The surface this antibody covers is a patch of strands and adjoining loops on a DUF3795 domain-containing protein from Muribaculaceae. The patch mixes aromatic and aliphatic side chains with a few positive charges. The binder is an Fv, a pair of heavy-chain and light-chain variable domains.

The target sequence: MEKKDCAAGANCCLECGEPLSGRCDKKFCGDYCRNAYNNRLHVSERRLMEGVNRKLAKNHKVLEKAAGPWSRLSELEKEGFAKSFFTGCRGYGICRTYECYDIRYRIAFGYLMKL

The starting antibody: VH: EVQLQQSGPELVQPGASVKISCKTSGYTFTKYFVHWVKQSHGKSLEWIGGIYPGYGFASYKQSFKDKATLTVDKSSSTAYMELNSLTSEDSAVYYCATEPFNYWGQGTLVTVSA VL: DILLTQSPAILSVSPGERVSFSCRASQSIENYLHWFQQRINGSPRLLIEYASDLESGIPSRFSGSGSGTDFTLTINSVESEDIADYYCQQISEDTVTFGSGTKLEIK

Co-folded model of the target and the binder:
Amino acid sequence: MEKKDCAAGANCCLECGEPLSGRCDKKFCGDYCRNAYNNRLHVSERRLMEGVNRKLAKNHKVLEKAAGPWSRLSELEKEGFAKSFFTGCRGYGICRTYECYDIRYRIAFGYLMKL
Amino acid sequence: EVQLQQSGPELVQPGASVKISCKTSGYTFTKYFVHWVKQSHGKSLEWIGGIYPGYGFASYKQSFKDKATLTVDKSSSTAYMELNSLTSEDSAVYYCATEPFNYWGQGTLVTVSA
Amino acid sequence: DILLTQSPAILSVSPGERVSFSCRASQSIENYLHWFQQRINGSPRLLIEYASDLESGIPSRFSGSGSGTDFTLTINSVESEDIADYYCQQISEDTVTFGSGTKLEIK
Repeated sequence: MEKKDCAAGANCCLECGEPLSGRCDKKFCGDYCRNAYNNRLHVSERRLMEGVNRKLAKNHKVLEKAAGPWSRLSELEKEGFAKSFFTGCRGYGICRTYECYDIRYRIAFGYLMKL
Repeated sequence: EVQLQQSGPELVQPGASVKISCKTSGYTFTKYFVHWVKQSHGKSLEWIGGIYPGYGFASYKQSFKDKATLTVDKSSSTAYMELNSLTSEDSAVYYCATEPFNYWGQGTLVTVSA
Repeated sequence: DILLTQSPAILSVSPGERVSFSCRASQSIENYLHWFQQRINGSPRLLIEYASDLESGIPSRFSGSGSGTDFTLTINSVESEDIADYYCQQISEDTVTFGSGTKLEIK
């Protein structure tokens, strides 16, 4: 089964690659291809968000288990803490306050301090 | 009207220890680091370490880990730095400063006699 | 370790001239660079925070610029009271570092 080439300047379906007729802004040959294309985009977006959420959920569990109000950052990283993943931050340098959902913390001088 | 008032100058013998005080006022002492900075005559500023009075947590530049000890007294809003085993290389002016270095003490001259 | 290199070591200018102080970081520190003034026998005084934010009470002739690795403190029209040493400083999660300083002299 061979795909047809679109002529130079021709408009082609984003899903199946078939040449399109009609308006210059037409993107799909029909509802089947439009729905298939959009479904693949939604899966890709969901996988991206789920990946980030897994990092955040892991961080939250590590922070919940951390003993005392402060811990060595290197030890938390060994348990899977990913320093670059948080739900919010404000401030700068050693004054920066991070949020991982309901947990607030600071990172300074190689330590993490739960607030 | 934040103020940091340091203890007066010290003239000490080699091998002795000295404890410098930094009394703070005009802000919530337990919420901000207090930093300590060394300045030898004609030299740049050198960070020694900082202490977070809320938890008593202190961190040090590696070269000062065996030289300096930082403590606080929350009831008097006072930070302390103890320098041990003094040599002539420890002769300097020592400053305390608030996080983020916007308020400084007046400095404490430490002179280690030969 | 982040190294801050200030140049030149000494600036000598006439009153009313514009002067600029250079600070270069050995790696990117975004805008987390601060500038201090220290007059003879005085404590350091914060002039600029976060590369360009003028501290309250500092004359408007002082300004700061730069990001990443290259930073500049500028005095538009130098006054005699500006005779001092000038330091840049970075604050990271791991360290606090000061530059070597630049001395400002008035001819």

Every structure and binding change here is a computer's prediction, and none has been observed in an experiment. Residues are numbered sequentially along each chain, without an antibody numbering scheme. Each mutant is built on the incumbent, the best design so far, and compared with it. The first incumbent is the starting antibody, which has no reliably predicted position on the target.

What does heavy-chain Y55F do in CDR-H2? The substitution is expected to hurt. It keeps the aromatic ring and removes the hydroxyl, and with it the side chain's ability to hydrogen bond. Neither version settles into a trustworthy pose, so no particular contact can be blamed. Y55 stays.

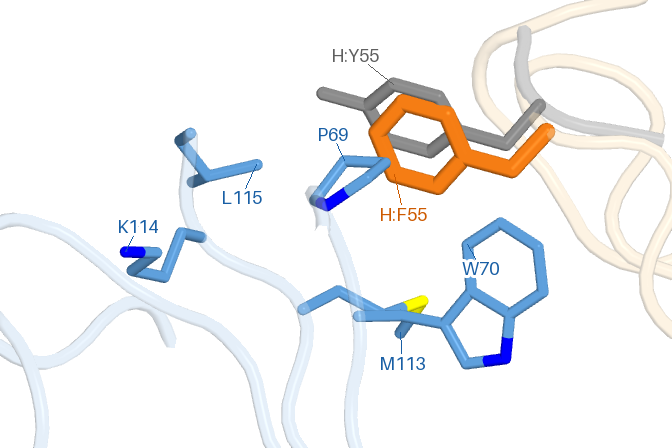
Heavy-chain Y55F near target P69, W70 and M113, with the old side chain in gray, the new one in orange and target residues in blue. Throughout, dashed lines are the polar contacts of just the one model drawn; a bond that most other predictions lack is treated as absent in the text.

How does heavy-chain E99T fare in CDR-H3? This mutant underperforms in silico. Threonine is shorter than glutamate and uncharged, so the loss of reach or of charge could matter. With the docking still uncertain, that remains a guess, and the glutamate is kept.

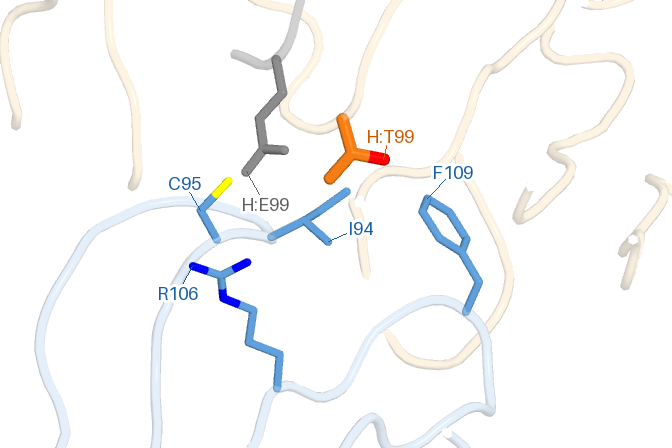
Heavy-chain E99T with target I94, C95, R106 and F109.

What about light-chain S92D, in CDR-L3? Predicted binding is essentially unchanged. The mutant does adopt a definable pose, in which D92 forms a hydrogen bond with target I94. That bond runs from backbone to backbone and makes no direct use of the new carboxylate. The starting antibody remains the incumbent.

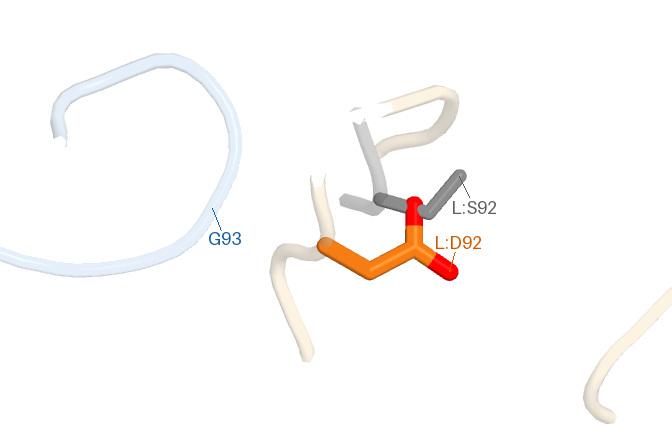
Light-chain S92D beside target G93.

What happens when heavy-chain F33W and E99D are combined with light-chain S92G? Together they are expected to hurt. The mutant has a larger ring in CDR-H1, a shorter acid in CDR-H3 and a more flexible backbone in CDR-L3. There is no dependable pose to inspect and no way to separate the effects, and the set is dropped.

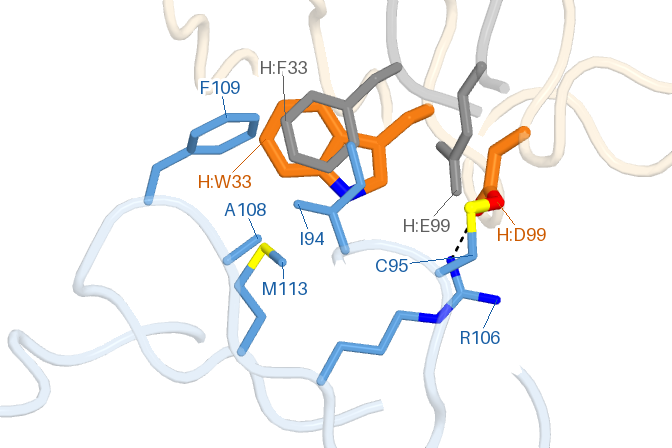
Heavy-chain F33W and E99D, shown with target residues including R106, A108, F109 and M113.

Where does heavy-chain Y52D leave the design? It underperforms the incumbent in silico. A broad aromatic side chain in CDR-H2 becomes a small charged one, which would be costly to bury against a nonpolar surface. The placement on the target is again unresolved, so this explanation is tentative. The tyrosine is retained.

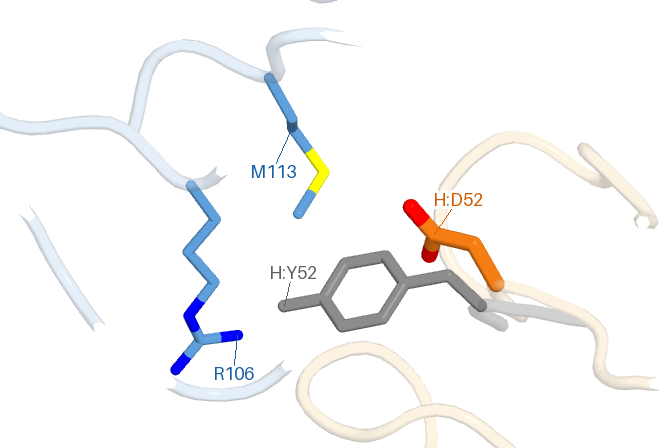
Heavy-chain Y52D near target R106 and M113.

What is the effect of heavy-chain F57L, also in CDR-H2? It is expected to help a great deal. Where the phenylalanine version has no clear pose, the mutant docks with L57 nestled against target W70, Y111 and M113. Both side chains are hydrophobic, which suggests that shape is the difference. A smaller, branched leucine may fit among these bulky target residues more easily than a rigid, flat ring. This mutant becomes the incumbent.

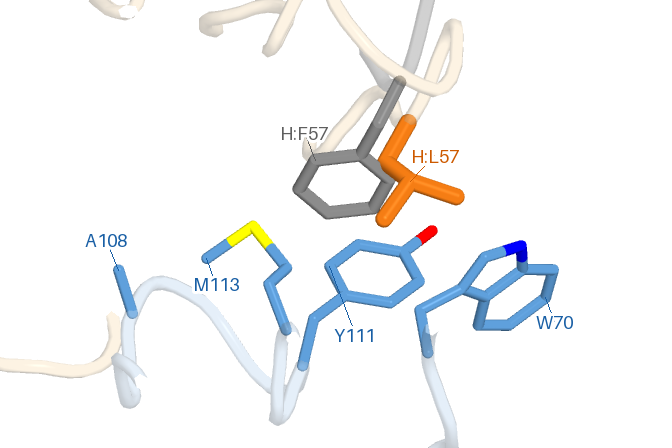
Heavy-chain F57L with target W70, A108, Y111 and M113.

How does light-chain V96I compare? The prediction hardly moves. Valine at this CDR-L3 position rests against target F109, and isoleucine, one carbon larger, does the same. Elsewhere, heavy-chain S59 loses its hydrogen bond to the backbone of target F109, and light-chain E93 comes away from target I94, apparently at little net cost. Either branched hydrophobic residue seems to serve, and V96 stays.

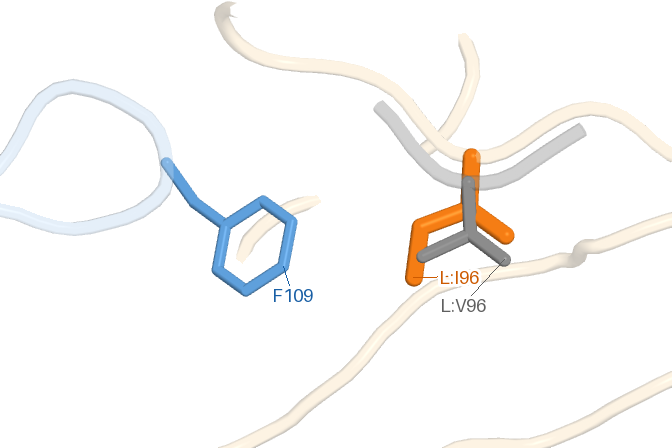
Light-chain V96I next to target F109.

What comes of heavy-chain P100L in CDR-H3? The mutant outperforms the incumbent in silico. Proline makes no consistent contact with the target, whereas leucine reaches I94 and C95 in a target loop. The surrounding contacts shift too. Light-chain E93 now lies against target I107, while heavy-chain F33 leaves target R106, heavy-chain E99 leaves target C95, and light-chain Y50 leaves target G93.

The likely benefit is that leucine covers nonpolar surface that proline cannot reach, although freeing the backbone from proline's ring could also contribute. L100 is carried forward alongside heavy-chain L57.

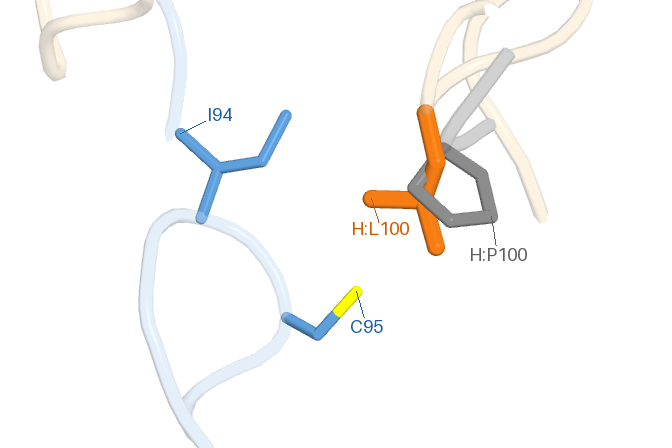
Heavy-chain P100L with target I94 and C95.

And light-chain D94V, in CDR-L3? This substitution is expected to hurt badly. Locally it looks attractive, since the aspartate only grazes target F109 while the valine presses against both F109 and G110. Light-chain Y50 also regains target G93. But heavy-chain F33 loses target M113, heavy-chain framework residue W47 loses target F109, and light-chain E93 loses target I107.

One reading is that valine makes its own contacts by nudging the target out of a better overall fit. A residue that hardly touches the target is not necessarily free to change, and D94 is kept.

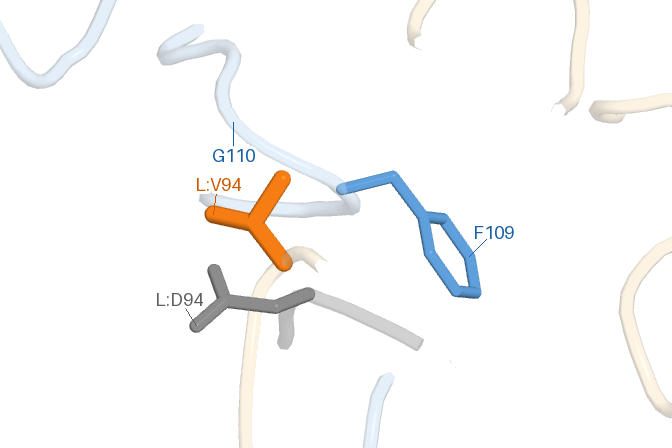
Light-chain D94V beside target F109 and G110.

What do heavy-chain K31I, Y52F and L100V do as a group? The combination underperforms in silico. Position 31 in CDR-H1 only brushes target R106 with either residue, and position 52 lies against target M113 with or without its hydroxyl. The clearest difference is at position 100, where the shorter valine loses target I94 and scarcely reaches C95. Light-chain E93 also slips off target I107. Lost reach in CDR-H3 is a plausible cause, but the substitutions are not tested separately here. None is adopted.

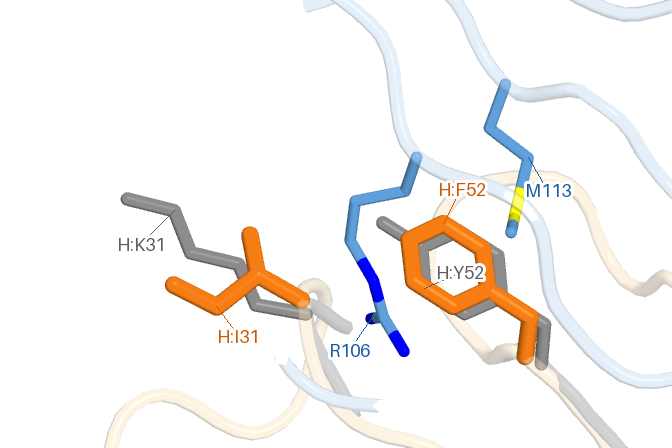
Heavy-chain Y52F and K31I with target R106 and M113.

What does light-chain E93Q change in CDR-L3? In silico, the result is about even. Glutamate forms a salt bridge with target K83, while the neutral glutamine hydrogen bonds to target K83 and Y98. Both lie against target I107 and share a backbone hydrogen bond with target F109. The charge therefore appears dispensable when a polar group of similar size takes its place. The incumbent stands, still with E93.

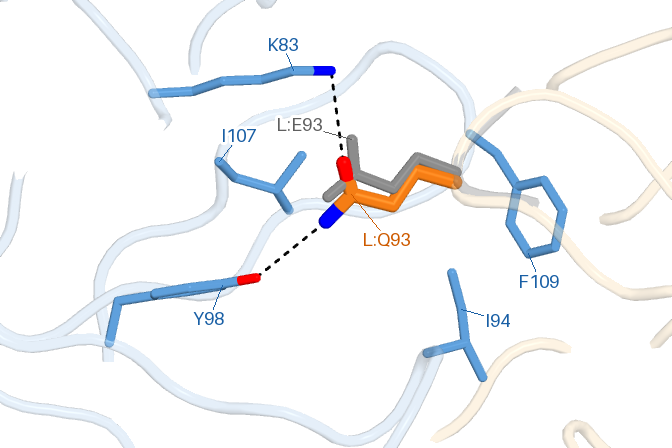
Light-chain E93Q with target K83, I94, Y98, I107 and F109.

What happens with heavy-chain L57F, now that CDR-H3 carries L100? The mutant underperforms by a wide margin in silico. This time both versions have a pose to compare. Phenylalanine still contacts target W70 and Y111, but it misses M113, which leucine reaches. This supports the idea that the site selects for shape, since the larger hydrophobic residue engages less of it. Leucine stays.

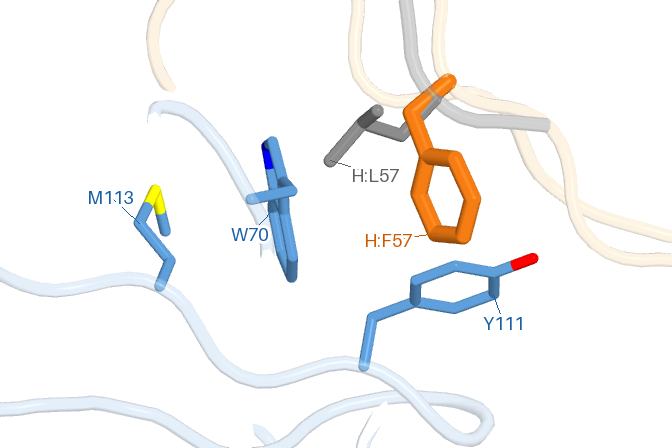
Heavy-chain L57F with target W70, Y111 and M113.

How does heavy-chain A58N fare together with light-chain N31I and Y50L? The trio is expected to hurt. Heavy-chain position 58 in CDR-H2 keeps its hydrogen bond to target Y111, as it can with either side chain because the bond comes from its backbone. In CDR-L1, isoleucine cannot replace the hydrogen bond from N31 to target Y92 and makes no lasting contact. In CDR-L2, leucine lies against that same Y92, as Y50 does.

Heavy-chain S59 also loses its bond to the backbone of target F109. The missing hydrogen bonds may contribute, though the S59 bond disappears with light-chain V96I too, without a clear penalty. The incumbent is unchanged.

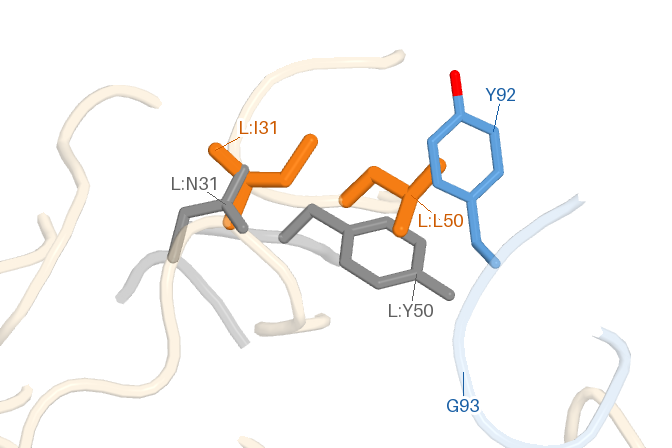
Light-chain Y50L and N31I near target Y92 and G93.

What about heavy-chain F33W with light-chain Y32S and E93Q? This mutant outperforms the incumbent in silico. Tryptophan keeps the phenylalanine's contacts with target A108, F109 and M113 and extends to Y111. In CDR-L1, serine gives up the tyrosine's contact with target Y92 and only skims G93. Light-chain Q93 trades the salt bridge with target K83 for a hydrogen bond to Y98, retaining the I107 contact and the backbone bond to F109.

The broader ring is an appealing explanation, especially as E93Q alone makes little difference. Still, F33W is never isolated from Y32S, and it also appears in the earlier underperforming mutant with heavy-chain E99D and light-chain S92G. The gain belongs to the combination, and all three substitutions are carried forward.

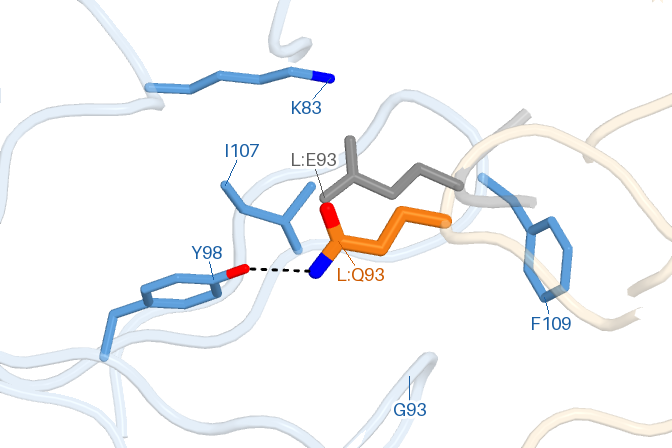
Light-chain E93Q with target K83, G93, Y98, I107 and F109.

What follows from heavy-chain W33M plus light-chain Q93M and T95L? They are expected to hurt severely. Methionine at heavy-chain position 33 holds only target F109, giving up A108, Y111 and M113. Methionine at light-chain position 93 preserves the I107 contact and the backbone bond to F109, but loses the hydrogen bond to target Y98. Light-chain position 95 stays at the fringe of target F109 either way. A thin, flexible chain is probably a poor stand-in for a broad ring, though the lost polar contact may share the blame. The incumbent keeps its place.

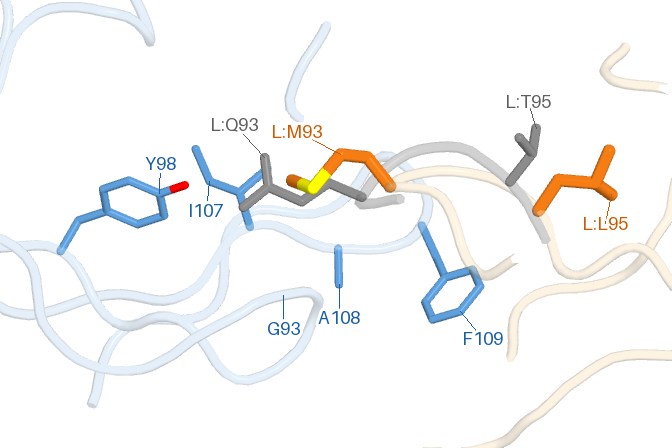
Light-chain Q93M and T95L with target residues including Y98, I107, A108 and F109.

What does light-chain V96D do? It underperforms in silico. Valine sits against target F109, while aspartate finds no stable partner on the target. Heavy-chain S59 loses its bond to the F109 backbone and light-chain I91 separates from target I94, although heavy-chain K31 gains a backbone hydrogen bond to target R106. Since isoleucine is tolerated here, the likely problem is a charge placed where the phenyl ring favors a nonpolar neighbor. V96 is retained.

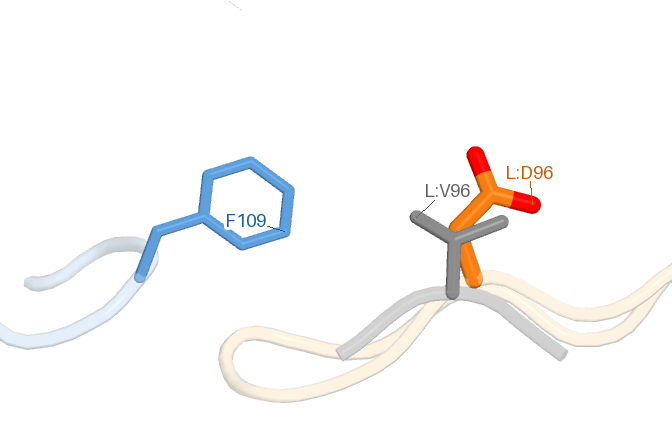
Light-chain V96D next to target F109.

The best design overall carries heavy-chain F33W, F57L and P100L with light-chain Y32S and E93Q. It far outperforms the starting antibody in silico, and its interface is predicted with confidence.

The final antibody: VH: EVQLQQSGPELVQPGASVKISCKTSGYTFTKYWVHWVKQSHGKSLEWIGGIYPGYGLASYKQSFKDKATLTVDKSSSTAYMELNSLTSEDSAVYYCATELFNYWGQGTLVTVSA VL: DILLTQSPAILSVSPGERVSFSCRASQSIENSLHWFQQRINGSPRLLIEYASDLESGIPSRFSGSGSGTDFTLTINSVESEDIADYYCQQISQDTVTFGSGTKLEIK

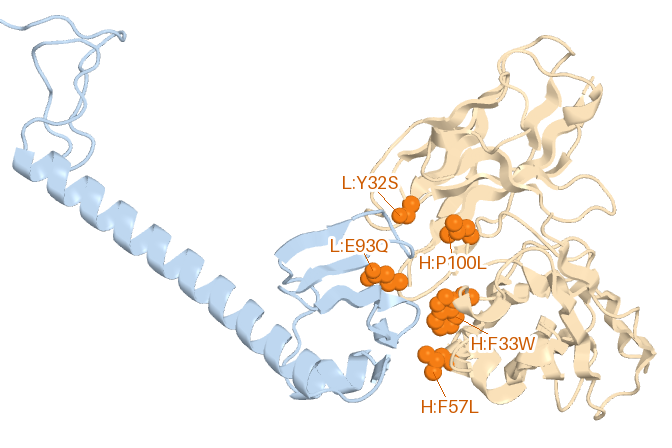
The final complex, with the target in pale blue, the binder in pale orange and the side chains that differ from the start as orange spheres.

For this target, the predictions favor well-fitted nonpolar contact around two neighboring features. One is the cluster of target W70, Y111 and M113, which prefers leucine to phenylalanine at heavy-chain position 57, with heavy-chain Y52 and Y55 alongside. The other is target F109, surrounded by heavy-chain H35, W47 and S59 and by a branched hydrophobic residue, valine or isoleucine, at light-chain position 96. A broad aromatic at heavy-chain position 33 spans both features. Toward the target's I94 and C95 loop, the predictions favor the reach of leucine at heavy-chain position 100, while light-chain I91 and Y50 cover target I94 and Y92.

Polar contacts complete the modelled interface. Heavy-chain E99 and light-chain E30 form salt bridges with target R106 and R96, respectively. Heavy-chain A58 bonds to target Y111 through its backbone, and heavy-chain S59 and light-chain Q93 bond to the backbone of target F109. Light-chain position 93 accepts either glutamate or glutamine.

The predictions argue against phenylalanine at heavy-chain position 57, aspartate at heavy-chain position 52 or light-chain position 96, and replacing heavy-chain Y55 with phenylalanine or E99 with threonine. They also disfavor valine in place of light-chain D94, where a gain in local contact comes with losses across the rest of the interface.